Side-chain changes in a minibinder against a Burkholderiales HNH endonuclease

The target is an HNH endonuclease from Burkholderiales, possibly a single domain of it, with the sequence: MAAEWIKLRSGLDNLPKVWRIAKAVDLESETVVFHLYRLAGWFKQYGKYGKLKADLRTVNSFLHVSGFAEALRDVDWLRDHDGVLMLNGFCSVSATRKSLGREVRRRILEGASCAACGVTEDLVVDHVVPVVRGGSCEEENLQALCDPCNRAKGRKTMEEFLRGRHA

The starting design is a 70-residue minibinder: QKLGYLALVAFIRIAARRYKREIKESGSGSAAELKEKVKEKYIRLQRYFNGSFSPEEREELDRLFDLLLD

Backbone model:
């Protein structure tokens, strides 16, 4: 089964960027970390993979903390790309099924070659249709790609990726 | 949503470390005053999640607070 998760970094209260945010909004570091967890929770509930269609005012209204979104932007922990906000730097986001285990991964990769270019080295498990695009986490939606092809594919479906390689 | 529960856990753990550090620096004479300030803030922050936690989760958080700030 597919699972999206957002995990915040440990030791956040010791990071200089947290101290900068705390000063900017006149809060203690533990209260800043508290709101970072709330923000991540909101992005997980209403967004997808650390992204959410919203503006900075909406973030501040949700948190009830004036200036918080701007402080995050100023330390590069919140990015705005054409009205889509993205969490950065204080958390990690994954679409990988956490209970999958090594056996399924081994089955997909054993004897495999990159589905895009055919090399047999540096293979990772990839979703043919990304989970963010509605792809399942079942084995029929899993394939092997080498790390370079996986990075080049990004959030495209395999069909979109291969089509875009034609000149 | 597990991140809401973790927000309060993170607050409690970090606040408890600061509380213990401040007691060491200022002596035990101010301990009750410092704990009460942290407790008032903990209660205010819980309001962001009113009704979102099960009774068991709420009791676990309160027990964690008491354990770490006592």
């Amino acid at each position: 089964m597919a699972a999206e998760w957002i995990k915040l970094r440990s030791g956040l209260d010791n990071l200089p960027k947290v101290w900068r945010i705390a000063k900017a909004v006149d809060l203690e570091s533990e209260t800043v970390v508290f709101h970072l967890y709330r923000l991540a929770g909101w992005f997980k509930q209403y967004g997808k993979y650390g992204k959410l269609k919203a503006d900075l005012r909406t973030v501040n209204s949700f948190l009830h903390v004036s200036g918080f979104a701007e402080a995050l932007r100023d330390v590069d922990w919140l990015r705005d790309h054409d009205g889509v906000l993205m969490l950065n730097g204080f958390c990690s986001v994954s679409a990988t099924r956490k209970s999958l285990g090594r056996e399924v991964r081994r089955r997909i990769l054993e004897g495999a070659s990159c589905a895009a270019c055919g090399v047999t080295e540096d293979l990772v498990v990839d979703h043919v249709v990304p989970v963010v695009r509605g792809g399942s986490c079942e084995e029929e939606n899993l394939q092997a790609l080498c790390d370079p092809c996986n990075r080049a594919k990004g959030r495209k479906t395999m069909e979109e990726f291969l089509r875009g390689r034609h000149a | 949503q597990k991140l809401g529960y973790l927000a309060l856990v993170a607050f409690i753990r970090i606040a408890a470390r600061r509380y213990k550090r401040e007691i060491k620096e200022s002596g035990s004479g101010s301990a009750a005053e410092l704990k009460e300030k942290v407790k008032e803030k903990y209660i205010r922050l819980q309001r962001y999640f009113n009704g979102s936690f099960s009774p068991e989760e709420r009791e676990e958080l309160d027990r964690l607070f008491d354990l770490l700030l006592d």

All structures and binding effects described here come from computation, and none has been measured.

The first variant carries A15L in the binder's first helix and L45M in its second. Computed binding falls sharply. Ala15 rests against target Glu30, which the larger leucine only grazes, while Met45 keeps the contact with target Phe34 and adds Thr31. Binder Arg18 gains polar partners, but binder Tyr48 loses target Arg38 and His64, and binder Leu3 trades target Ala40 for Gln45. The larger residues may disturb how the helices sit.

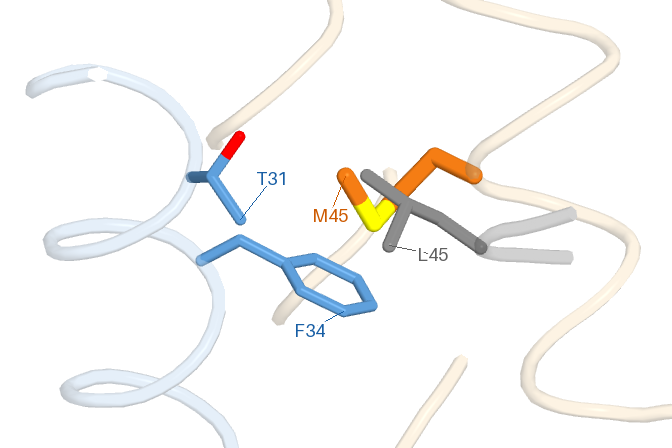
L45M beside target Thr31 and Phe34, with the old side chain gray, the new one orange and target residues blue. Dashes in these pictures mark polar contacts in a single prediction; the text goes by what most predictions agree on, which may be fewer bonds.

Q1E, R18T and Y48W, made together on the starting design, leave it far less likely to bind, by the model. No reliable pose emerges. Gln1 only brushes target Lys44, but Arg18 forms a salt bridge with target Glu30 that threonine cannot make. Tyr48 fits against target Phe34, His35, Arg38 and His64, where tryptophan may be too bulky.

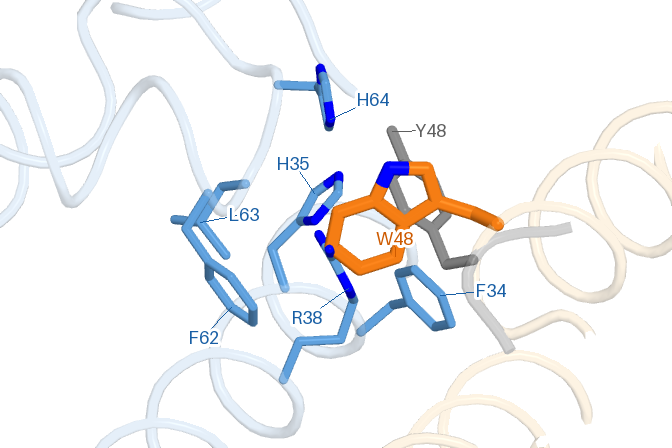
Y48W laid onto the earlier pose, with target Phe34, His35, Arg38 and His64.

With L8E and A10K, predicted binding is much weaker, and the binder cannot be placed with confidence. In the running best, Leu8 lies against target Phe34 and Ala10 against target Tyr37. Both mutations put a charge beside an aromatic ring, where the cost of shedding water probably goes unpaid.

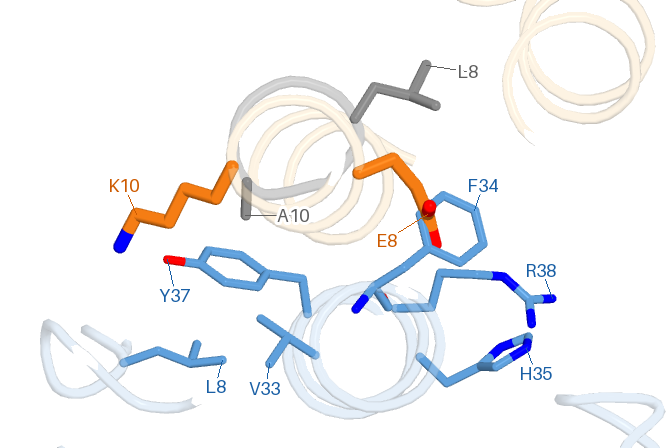
L8E and A10K laid onto the earlier pose, near target Phe34 and Tyr37.

The next variant pairs F11Y with L45A. Computed binding drops steeply, leaving no dependable pose. Phe11 contacts target Glu30 and Phe34, and Leu45 covers Phe34 from the binder's second helix. The added hydroxyl may lack room or a partner, while alanine removes much of the nonpolar surface at position 45.

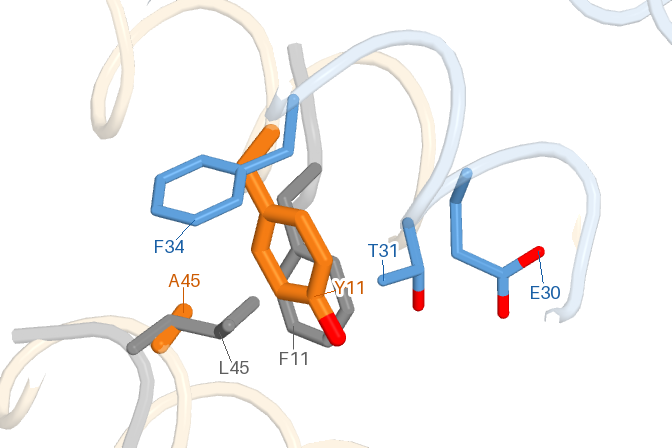
F11Y and L45A with target Glu30, Thr31 and Phe34.

L3Y and L6M, both early in the first helix, make the design more likely to bind, by the model. Leu3 touches target Tyr37, Ala40 and Gly41. Tyr3 keeps the latter two, reaches target Ile6 and Lys44, and hydrogen bonds to the backbone of Ile6. Met6 lies on target Tyr37, as leucine did. A ring with a polar tip plausibly suits this site, although neither mutation is tested alone. Both are carried forward in the new running best.

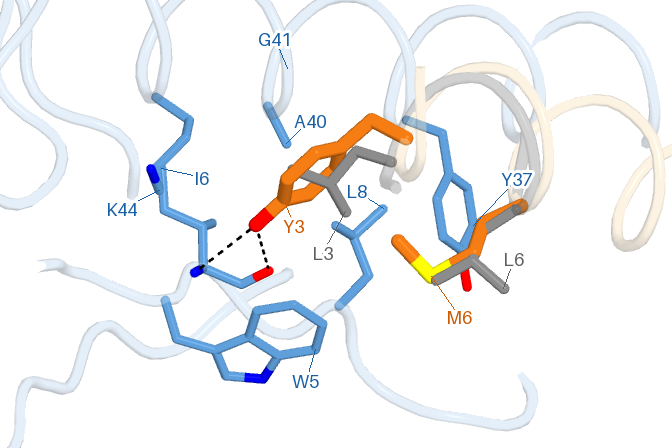
L3Y and L6M among target Ile6, Tyr37, Ala40, Gly41 and Lys44.

Adding R18E, K41Y and F49L gives far weaker predicted binding and no trustworthy pose. Arg18 and Lys41 form salt bridges with target Glu30 and Glu28, respectively. The mutations remove both positive charges and bring a negative one toward this acidic patch, which probably repels it. Leucine also offers less surface than Phe49 to target Phe34 and Arg38.

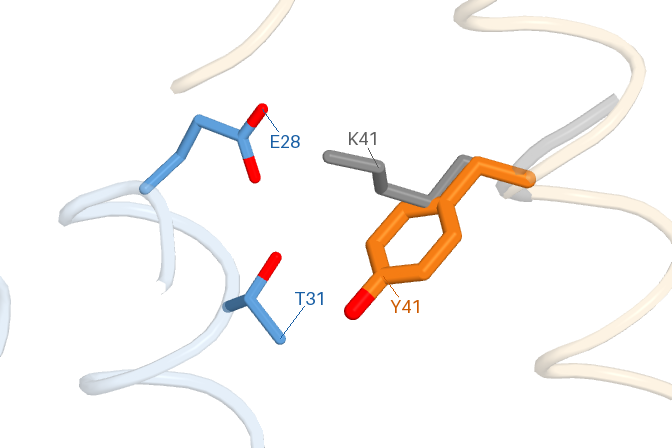
K41Y laid onto the earlier pose, beside target Glu28 and Thr31.

For M6S, R17H and R18K, computed binding goes down substantially. Ser6 scarcely reaches target Tyr37, which methionine covered, and His17 loses the salt bridge with target Asp13 without finding another lasting contact. Lys18 retains the bridge to target Glu30 and adds a hydrogen bond to Ser29. Binder Tyr3, however, lets go of target Ile6 and Ala40, so keeping the charge at position 18 apparently cannot offset the other losses.

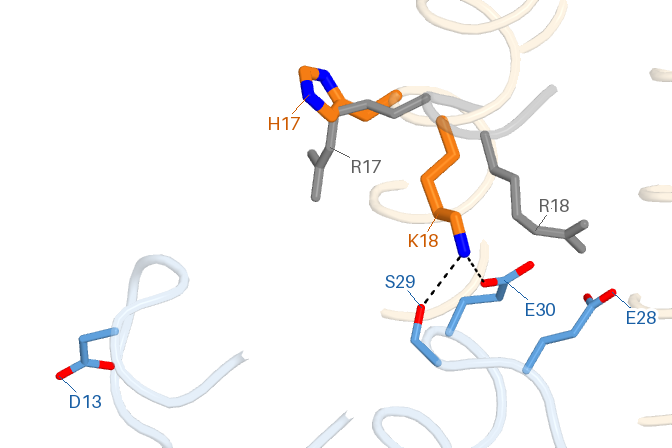
R18K and R17H with target Asp13, Glu28, Ser29 and Glu30.

A variant with L8I and F11H is much less likely to bind, by the model, and its placement is uncertain. Leu8 and Phe11 both lie against target Phe34, with Phe11 also meeting Glu30. Isoleucine branches closer to the backbone than leucine, and histidine is smaller and more polar than phenylalanine, so either could spoil a close nonpolar fit.

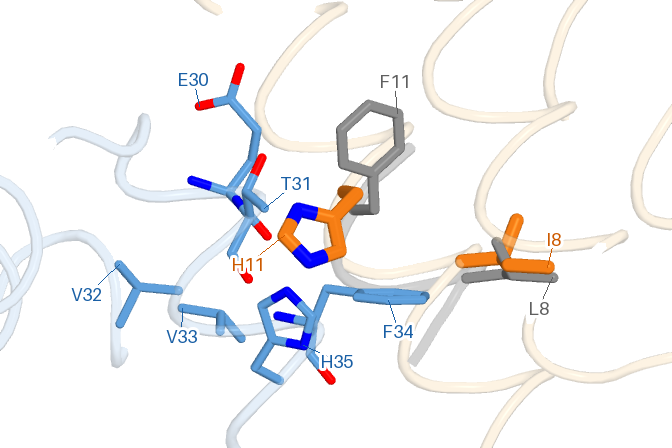
F11H and L8I laid onto the earlier pose, near target Glu30 and Phe34.

Predicted binding is far weaker with A15V and F49H. Val15 still touches target Glu30, but His49 keeps no stable contact where phenylalanine met target Phe34 and Arg38. Binder Phe11 also comes away from Phe34. Binder Arg18 gains a salt bridge with target Asp13 and a hydrogen bond to Ser29, which seem a poor exchange for the aromatic packing.

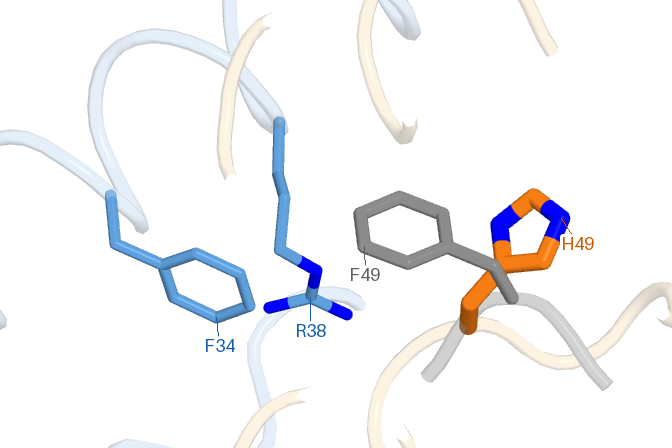
F49H beside target Phe34 and Arg38.

K2L, A10M and A15M together lower computed binding by a wide margin. Leu2 loses the contact that lysine makes with target Trp5. The methionines keep the alanines' partners, target Tyr37 and Glu30, but the binder shifts: its Phe11 leaves target Phe34 and its Ile14 leaves Glu30, while its Lys41 gains a salt bridge to Glu30. Longer side chains may prop the helix away from the surface.

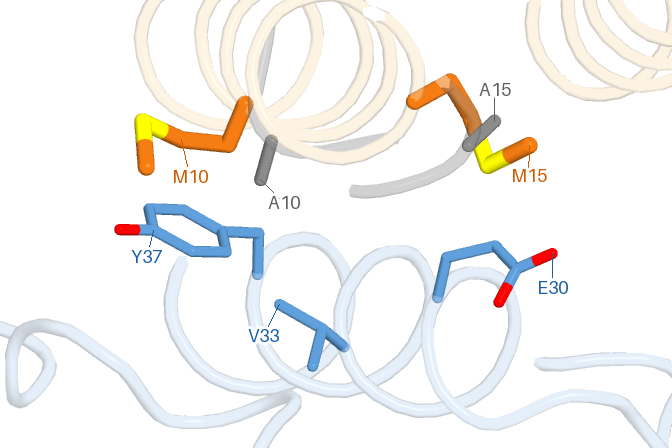
A10M and A15M with target Glu30, Val33 and Tyr37.

When A7S is combined with Y48S, the design is far less likely to bind, by the model, and has no convincing pose. Ala7 sits against target Phe34 and Tyr37, an awkward setting for a hydroxyl. Serine at position 48 is probably too short to span target Phe34, His35, Arg38 and His64 as tyrosine does.

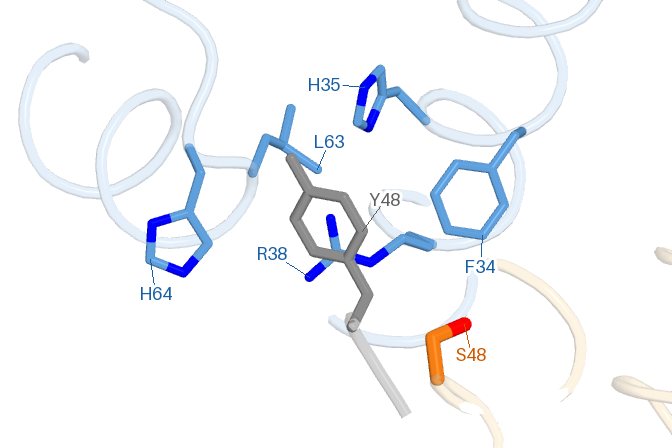
Y48S with target Phe34, His35, Arg38, Leu63 and His64.

F11E, K41R and L45K bring a large fall in computed binding, with no pose the model trusts. Arginine could in principle preserve the bridge from position 41 to target Glu28. The other mutations replace nonpolar partners of target Phe34 with charges, and Glu11 would also face target Glu30, making these the likelier causes.

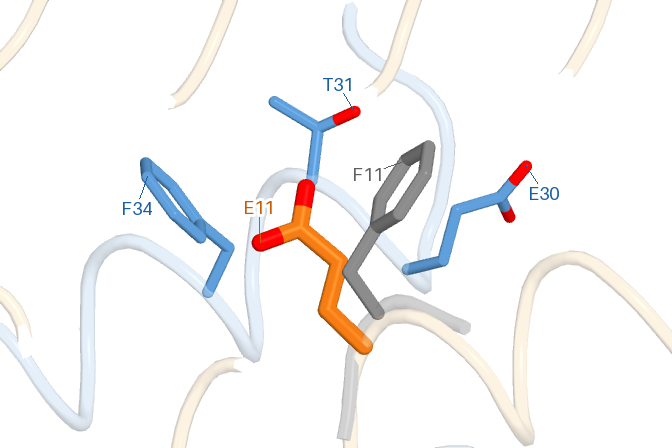
F11E laid onto the earlier pose, with target Glu30, Thr31 and Phe34.

The combination of K2R, R17N and R18H has much weaker predicted binding, and its position on the target is unresolved. In the running best, Lys2 touches target Trp5, while Arg17 and Arg18 pair with target Asp13 and Glu30. Asparagine and histidine are shorter and largely uncharged, so both salt bridges are probably lost.

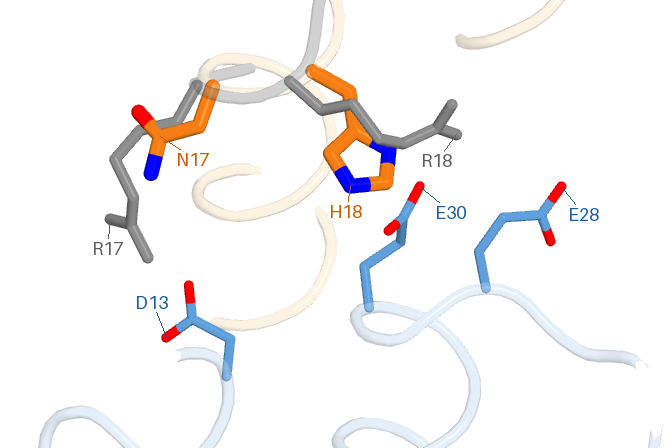
R18H and R17N laid onto the earlier pose, with target Asp13, Glu28 and Glu30.

Computed binding goes far down with A7I, I14H and L45M, and no reliable pose remains. Isoleucine may crowd target Phe34 and Tyr37, where Ala7 fits. Histidine puts a polar ring where Ile14 nestles among target Asp13, Glu30 and Val33. L45M kept its contact with Phe34 in the first variant, but its own effect cannot be separated in either case.

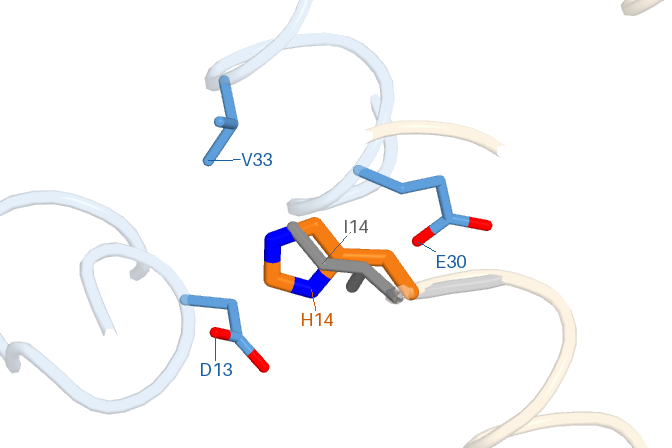
I14H laid onto the earlier pose, with target Asp13, Glu30 and Val33.

Y3L with I14N makes the design much less likely to bind, by the model, which cannot settle on a pose. Leucine lacks the hydroxyl that Tyr3 can offer to the backbone of target Ile6. The starting design docks with Leu3, however, which suggests that polar asparagine in place of Ile14, beside target Val33, also contributes.

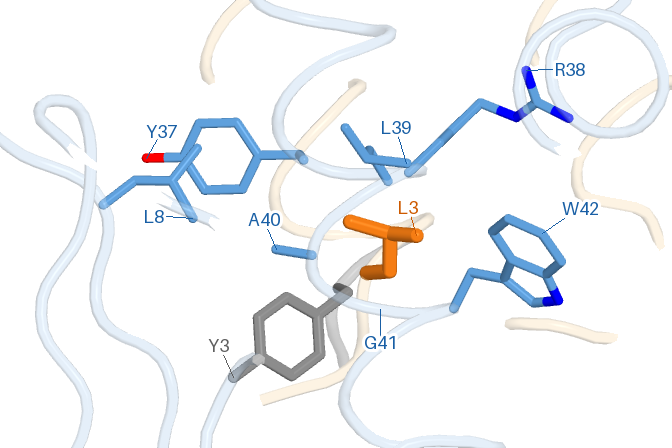
Y3L laid onto the earlier pose, near target Tyr37, Ala40 and Gly41.

With Y5F and A16G in the first helix and L67R in the third, predicted binding is stronger. None of these positions holds a persistent contact with the target before or after mutation, so their contacts do not explain the gain. An indirect effect on the binder's fold or surface is possible. All three are retained in the new running best.

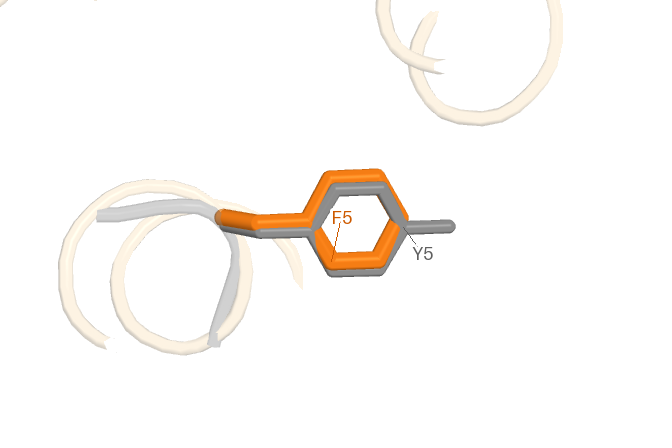
Y5F on the binder, with no target residue close enough to be drawn.

The best design overall therefore carries L3Y, Y5F, L6M, A16G and L67R. Its interface is modelled with confidence, and its predicted binding is far stronger than that of the starting design.

Its sequence is: QKYGFMALVAFIRIAGRRYKREIKESGSGSAAELKEKVKEKYIRLQRYFNGSFSPEEREELDRLFDRLLD

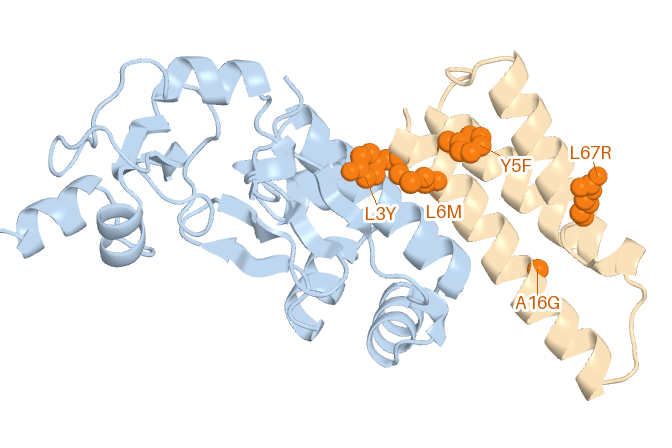
The final complex, with the target pale blue, the binder pale orange and side chains that differ from the start as orange spheres.

The predictions favor a binder that covers target Phe34 and Tyr37 with closely fitted, largely nonpolar side chains. Binder Leu8, Phe11, Leu45, Tyr48 and Phe49 surround Phe34, Met6 and Ala10 meet Tyr37, and Ala7 touches both. Binder positions 7, 10 and 15 appear best kept small, and position 14 aliphatic, next to target Val33. Tyrosine suits binder position 3, where it reaches the backbone of target Ile6, and position 48, against target His35, Arg38 and His64. The target's acidic Asp13, Glu28 and Glu30 call for long, positive side chains, supplied by binder Arg17, Arg18 and Lys41, with Arg18 bridging both glutamates in the final model.

Because mutations are always made in groups, these preferences are inferences. Taken together, the predictions argue against placing charged or polar groups on the aromatic patch, enlarging the interface alanines, shrinking the large side chains around target Phe34, or removing positive charge opposite the acidic residues.